Researcher: A tyrosine on a strand sits in this site on an archaeal PIN domain-containing protein.

The target is: MTDYYVFDTYALIEIIKGNENYLPYTNSRIVITSFILAELCYLSIRLYGNKKAYEYVDKYSGFVKGINKEIIKDAMNFRYTNIKKKMSIADCIGYILAKKLSIKFLTGDKEFKNLPNVEFVK

The starting nanobody is: EVQLVESGGGLVQPGRSLTLSCAASGFAVSDMIMGWYRQAPGKQRELVAAIEGGRLSYADSVKGRFTISRDNAKNSIYLQMNSLRPEDTALYYCAAWDTWDPDVYWGQGTQVTVSS

Modelled complex:
Amino acid sequence: MTDYYVFDTYALIEIIKGNENYLPYTNSRIVITSFILAELCYLSIRLYGNKKAYEYVDKYSGFVKGINKEIIKDAMNFRYTNIKKKMSIADCIGYILAKKLSIKFLTGDKEFKNLPNVEFVK
Amino acid sequence: EVQLVESGGGLVQPGRSLTLSCAASGFAVSDMIMGWYRQAPGKQRELVAAIEGGRLSYADSVKGRFTISRDNAKNSIYLQMNSLRPEDTALYYCAAWDTWDPDVYWGQGTQVTVSS
Repeated sequence: MTDYYVFDTYALIEIIKGNENYLPYTNSRIVITSFILAELCYLSIRLYGNKKAYEYVDKYSGFVKGINKEIIKDAMNFRYTNIKKKMSIADCIGYILAKKLSIKFLTGDKEFKNLPNVEFVK
Repeated sequence: EVQLVESGGGLVQPGRSLTLSCAASGFAVSDMIMGWYRQAPGKQRELVAAIEGGRLSYADSVKGRFTISRDNAKNSIYLQMNSLRPEDTALYYCAAWDTWDPDVYWGQGTQVTVSS
């Protein structure tokens, strides 16, 4: 398995906070979506204010992979099929993107823990 | 039009070496994240090696045996595969993607078979 991962928003925040459980992933190649970047921005505004949040957006925008309509369709069908798990839109898109790129989805959301192609870290 | 054409696959004995080539057209290989993927029968496709600018990445199963490289003048990437094992038997694909680009571009694949 390579060091490429699709990161969820929580994983990015925990790396920013210095959570030691994420130390093995600090040098990995980060892949994110614009939806994850938007969530990061919003959470960072709430936690650290606009100035720092915009710095994080600038820092992580270089890791965004664009998504096409096929990924959107697959991700929303996946979300609906798993409606009882209450998975977010952003996480489902990230998970399907990771499958399409044949890399793992790095997440702390327990709803994904037992799915294939997941690197679960809490 | 973006095209990726793999070549260099074949049948080789365990312990031998093979070099795969991927010729790109429609974009510069220096502008993209370029990768070699492989898919063995009945298994999921996996990323084997990637090159992006000066960053090289390898799957743990191939570290120390495989080397990815790029030749900008030929607009090509290569995978040097040394000390080949039967478990390296797979269809090998070249792939390209970039920041913010919604598409991933794939070649048709070249077969590598490692057996006695």

How do they meet?

Modeller: Numbering each chain sequentially, target Y4 touches binder L47, A50, S57 and W97, while CDR3 follows the target's K65–N68 loop. All structures and binding effects here come from computed models of the complex, not measurements.

Researcher: What about the binder mutations E52G and W100F?

Modeller: In CDR2, E52 forms a salt bridge with target R29; in CDR3, W100 touches target S34 and hydrogen-bonds to the S61 and V64 backbones. Predicted affinity is far lower. No reliable pose emerges, and either loss could be responsible.

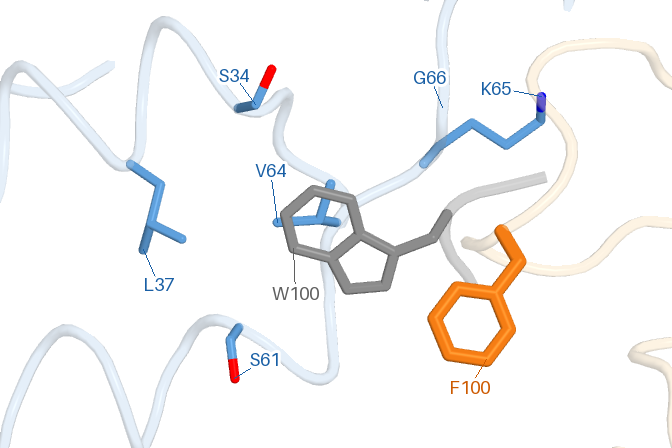
W100F overlaid on the earlier pose, with the old side chain gray, the new orange, and target residues including S34, S61 and V64 blue. Each close-up shows one of several predicted models, with close polar atoms joined by dashes; a bond that most other predictions lack is treated as absent in the text.

Researcher: And E52D with P102S?

Modeller: E52 pairs with target R29, and CDR3's P102 rests against target I67 and N68. The pair is computed to be very unfavorable. Docking becomes uncertain although the charge is retained.

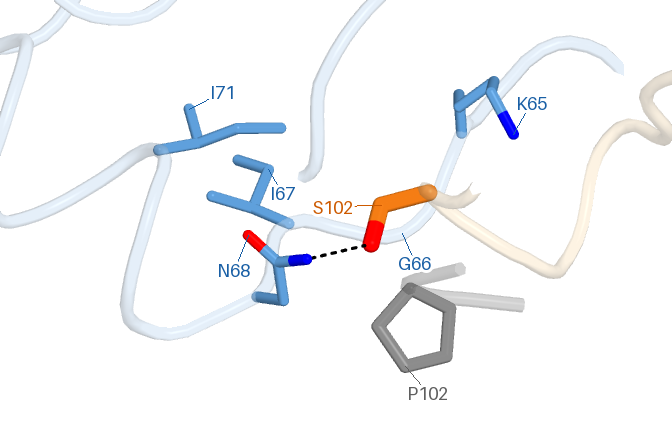
P102S beside target I67 and N68.

Researcher: D101T alone?

Modeller: D101 makes backbone hydrogen bonds with target K65 and G66. The mutation is predicted to be helpful, so this mutant becomes the template for subsequent mutations. T101 keeps only the K65 bond, while binder W97 gains target I103 and binder D60 bonds to target M1. Removing the charge may let the loop resettle.

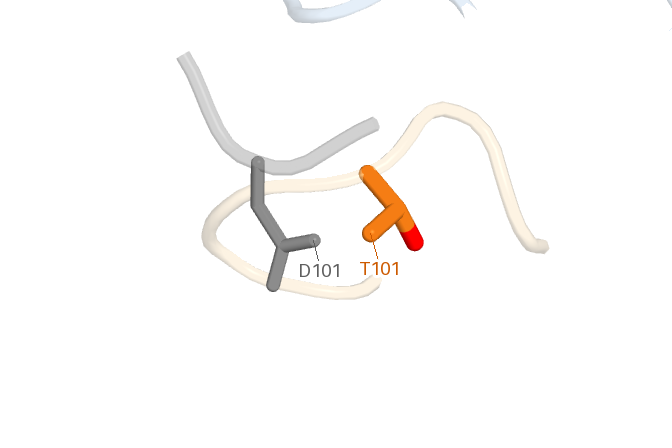
D101T, with no target residue close enough to draw.

Researcher: W100F with V104D?

Modeller: W100 now shares a backbone bond with target G66, and CDR3's V104 touches target L101. The predicted effect is strongly negative. No pose is dependable; placing a charge against leucine may contribute.

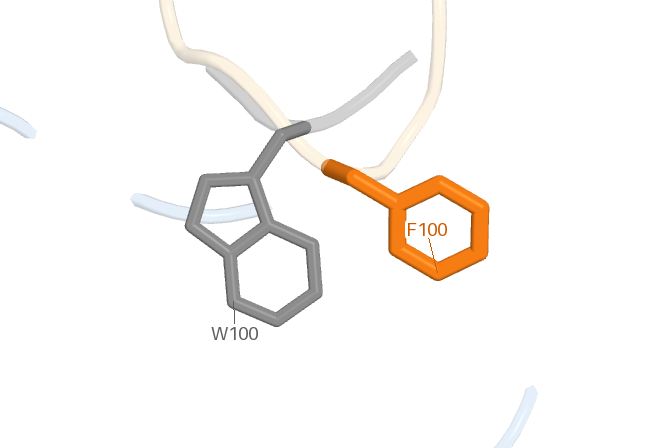
W100F overlaid on the earlier pose, with no target residue in range.

Researcher: R55F with P102V?

Modeller: CDR2's R55 pairs with target D3 and bonds to the N27 backbone; P102 nestles against target G66, I67, N68 and I71. Together they are predicted to be very harmful. Placement is unresolved, perhaps through lost polar bonds or a disturbed loop.

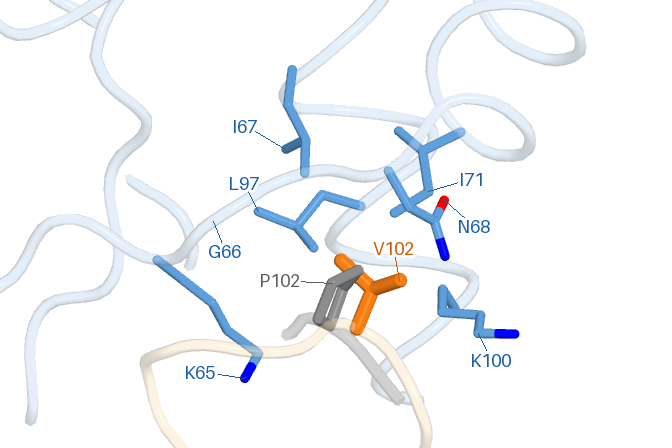
P102V near target G66, I67, N68 and I71.

Researcher: S57V and Y58R, in CDR2?

Modeller: S57 hydrogen-bonds to target D3, and Y58 grazes target M1. Predicted affinity is much lower. V57 touches target T2, D3 and Y4 but lacks a bonding hydroxyl, and R58 makes little contact. Binder R55 also loses its salt bridge, suggesting a disrupted polar network.

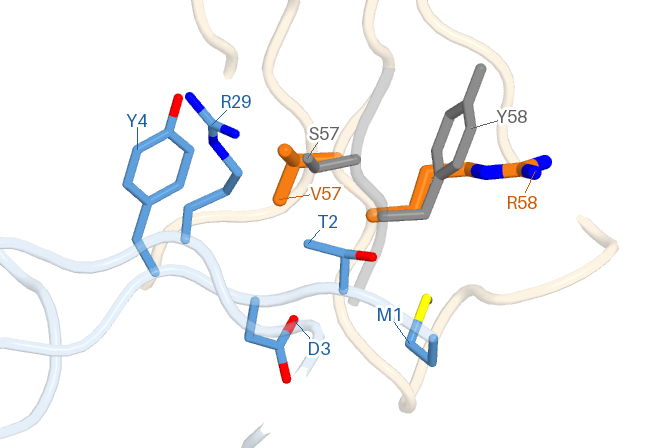
S57V and Y58R near target M1, T2, D3 and Y4.

Researcher: What does W97V do?

Modeller: W97, in CDR3, lies against target Y4, V31, L101 and I103. This is computed to be highly unfavorable. No convincing complex forms, probably because valine cannot span that hydrophobic patch.

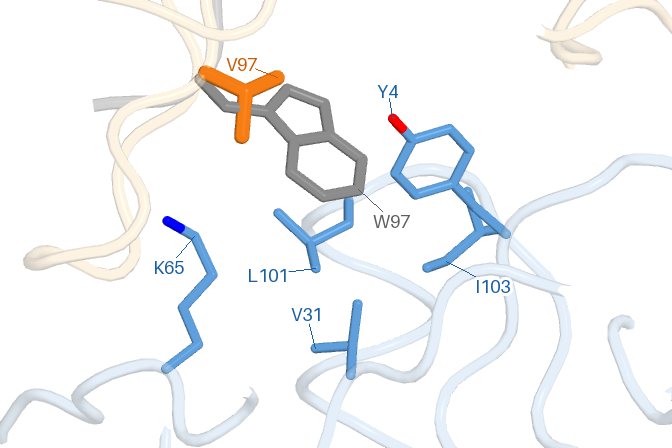
W97V overlaid on the earlier pose, among target Y4, V31, L101 and I103.

Researcher: P102I by itself?

Modeller: The proline contacts target G66 through N68, plus I71. The predicted effect is sharply negative. The pose is uncertain, and a bulky, branched side chain may fit this spot poorly.

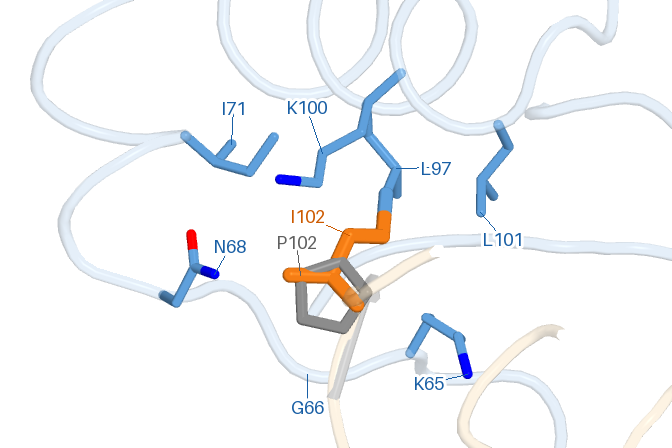
P102I near target G66, N68 and I71.

Researcher: I33T with A50L?

Modeller: CDR1's I33 and CDR2's A50 both touch target Y4. The combination is predicted to be very harmful. Docking is unreliable; either mutation could spoil the fit around the ring.

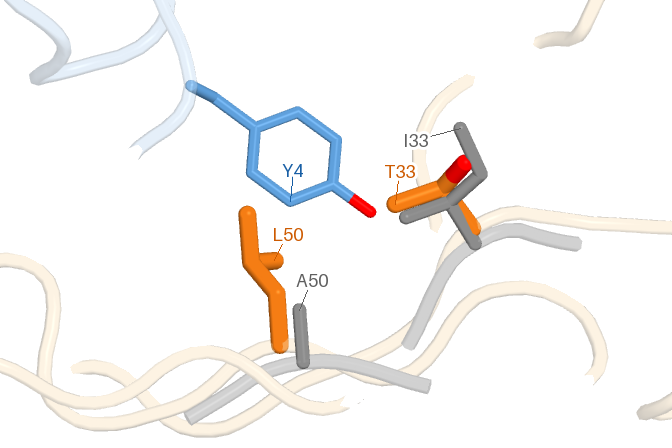
A50L and I33T around target Y4.

Researcher: R55Q with T101A?

Modeller: R55 has its salt bridge to target D3, and T101 its backbone bond to target K65. Predicted affinity is far lower. No clear pose results, and the lost charge is only one possible cause.

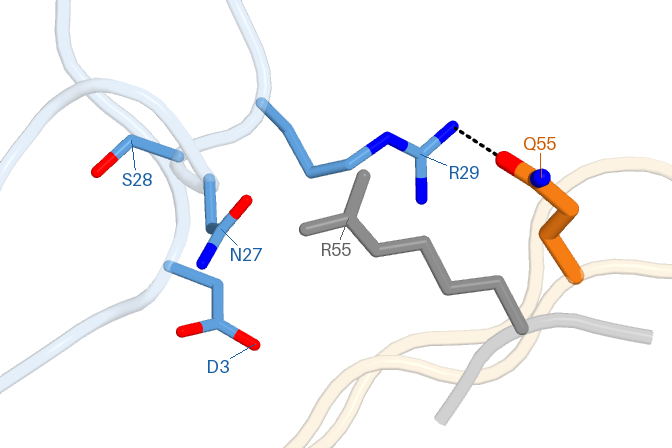
R55Q near target D3, N27 and R29.

Researcher: R55E with P102Y?

Modeller: R55 lies by target D3 and R29, and P102 against the target loop. These are computed to be strongly unfavorable. Placement is uncertain, with repulsion from target D3 and crowding by the tyrosine both plausible.

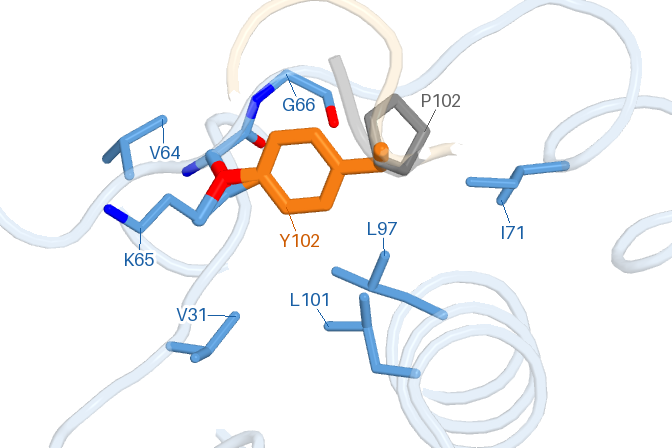
P102Y near target K65, G66 and I71.

Researcher: T99S with P102G?

Modeller: CDR3's T99 only brushes target K65, while P102 leans on the same loop. The predicted effect is positive, and both enter the template. S99 packs against target K65 and bonds to G66, backbone to backbone; G102's backbone bonds to target N68. Binder E52 switches from target R29 to K65, and binder R55 releases target D3 and N27. Smaller residues may let the backbones align, though neither mutation can be credited alone.

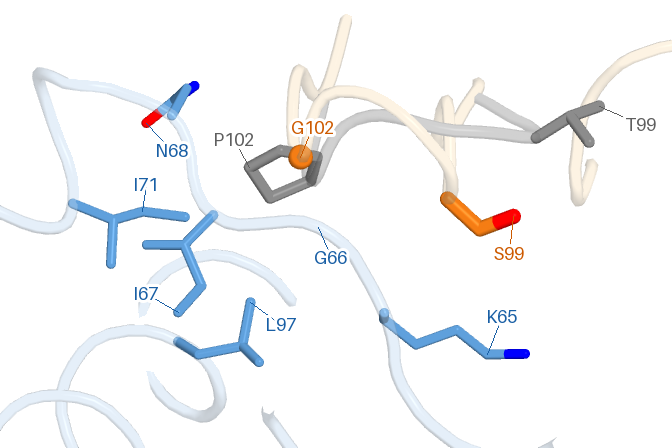
P102G and T99S along target K65, G66 and N68.

Researcher: S57W?

Modeller: S57 now sits against target T2 and Y4. Predicted affinity is lower. The tryptophan bonds to target T2's backbone and touches D3, Y4 and R29, but binder A50 and W97 lose target Y4, suggesting its bulk displaces them.

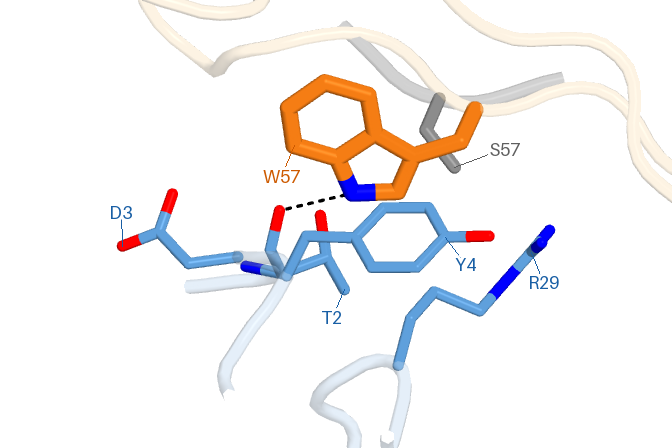
S57W among target T2, D3, Y4 and R29.

Researcher: And S57G?

Modeller: Removing that same side chain from target T2 and Y4 is predicted to be very harmful. Glycine merely skims target M1 and R29, probably leaving a gap or loosening CDR2.

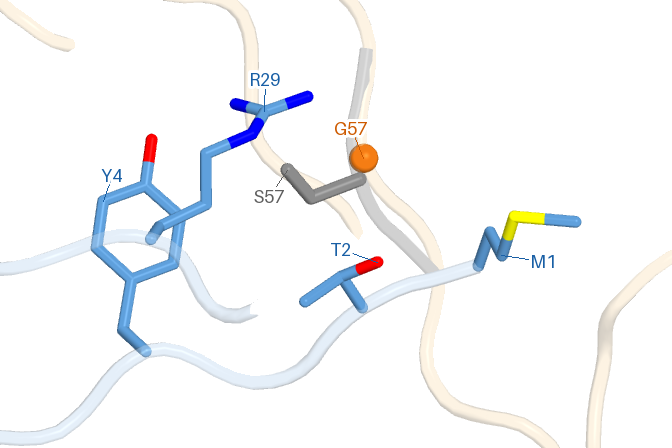
S57G near target M1, T2, Y4 and R29.

Researcher: T101W?

Modeller: T101 now shares a backbone bond with target N68. The mutation is computed to be unfavorable. Tryptophan only grazes the loop, and binder W97 loses target Y4, so CDR3 may shift to accommodate it.

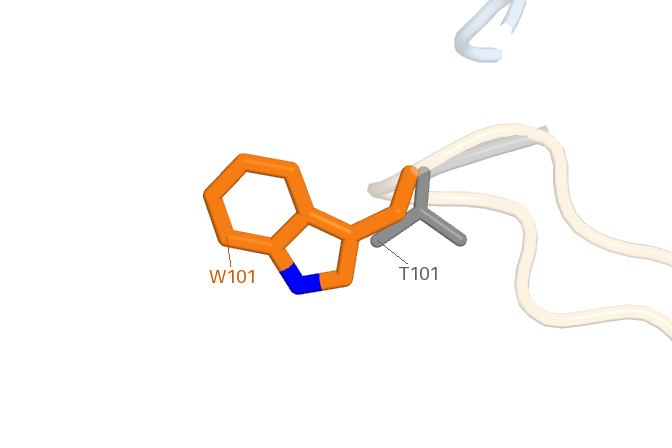
T101W, with no target residue near enough to show.

Researcher: D98N?

Modeller: D98, in CDR3, has no persistent target contact. Predicted affinity is higher, and the template takes this mutation. N98 has no lasting contact either, although binder Y58 gains a backbone bond to target T2. Direct contacts do not explain the gain.

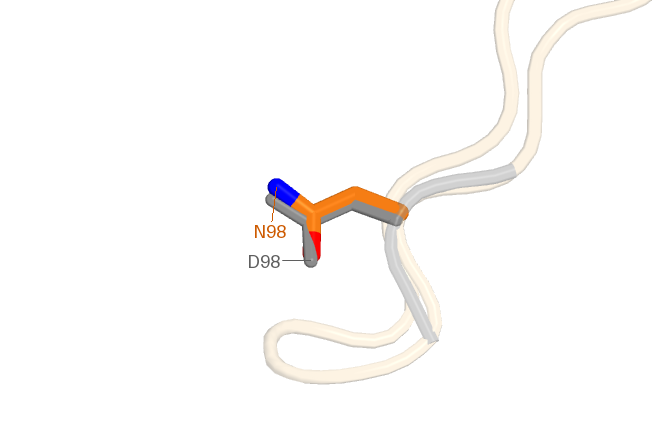
D98N, with no target residue in range.

Researcher: G102K?

Modeller: G102 lightly touches target G66 through N68, and I71. The predicted effect is strongly negative. No trustworthy pose remains; lysine may need more room than the loop offers.

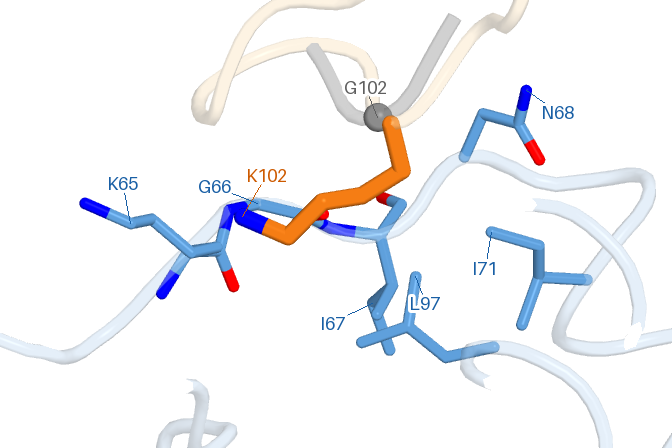
G102K overlaid on the earlier pose, near target G66, N68 and I71.

Researcher: E52V with W100Y?

Modeller: E52 hydrogen-bonds to target Y4 and pairs with K65; W100 brushes target G66. The pair is computed to be very unfavorable. The nanobody docks differently, with V52 against target E20 and Y100 lacking a steady partner. Losing the glutamate's bonds may contribute.

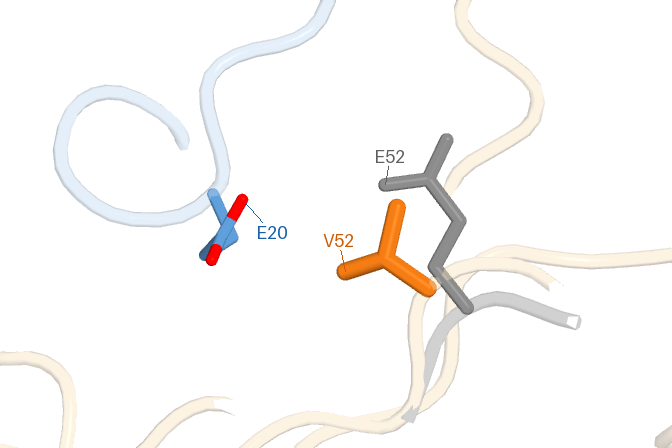
E52V beside target E20, with the old binder overlaid on the new pose.

Researcher: A59K?

Modeller: A59, in CDR2, hardly reaches target D3. The mutation is predicted to be harmless, with no clear gain, so the template stays. Lysine also just grazes that aspartate, apparently forming no salt bridge.

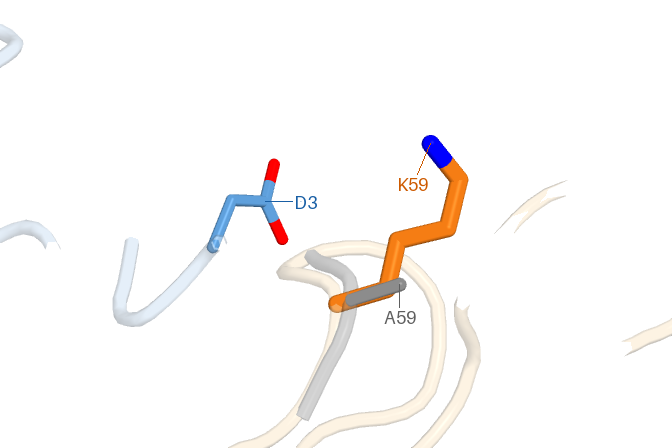
A59K near target D3.

Researcher: Which design comes out best?

Modeller: The one carrying D98N, T99S, D101T and P102G, with predicted affinity far higher than the start's: EVQLVESGGGLVQPGRSLTLSCAASGFAVSDMIMGWYRQAPGKQRELVAAIEGGRLSYADSVKGRFTISRDNAKNSIYLQMNSLRPEDTALYYCAAWNSWTGDVYWGQGTQVTVSS

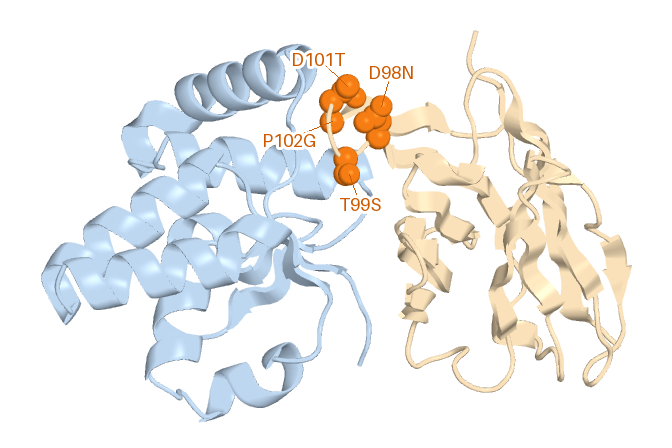
The whole final complex, with the target pale blue, the binder pale orange and side chains differing from the start as orange spheres.

Researcher: What does this target want from a binder?

Modeller: The predictions favor a large hydrophobic side chain, tryptophan, at binder position 97, covering target Y4, V31 and L101. Binder Y37, L47, A50 and V104 add packing around that patch. They also favor backbone bonds from compact binder residues S99 and T101 to target G66 and N68, with glycine at 102 and neutral asparagine at 98.

In CDR2, the preferred design keeps glutamate at 52, bonding to target Y4 and K65, and a small polar serine at 57. The predictions argue against shrinking binder W97, adding bulk at 101 or 102, and putting glycine or tryptophan at 57. Keeping binder E52, R55 and W100 also looks prudent, though that evidence comes only from double mutants.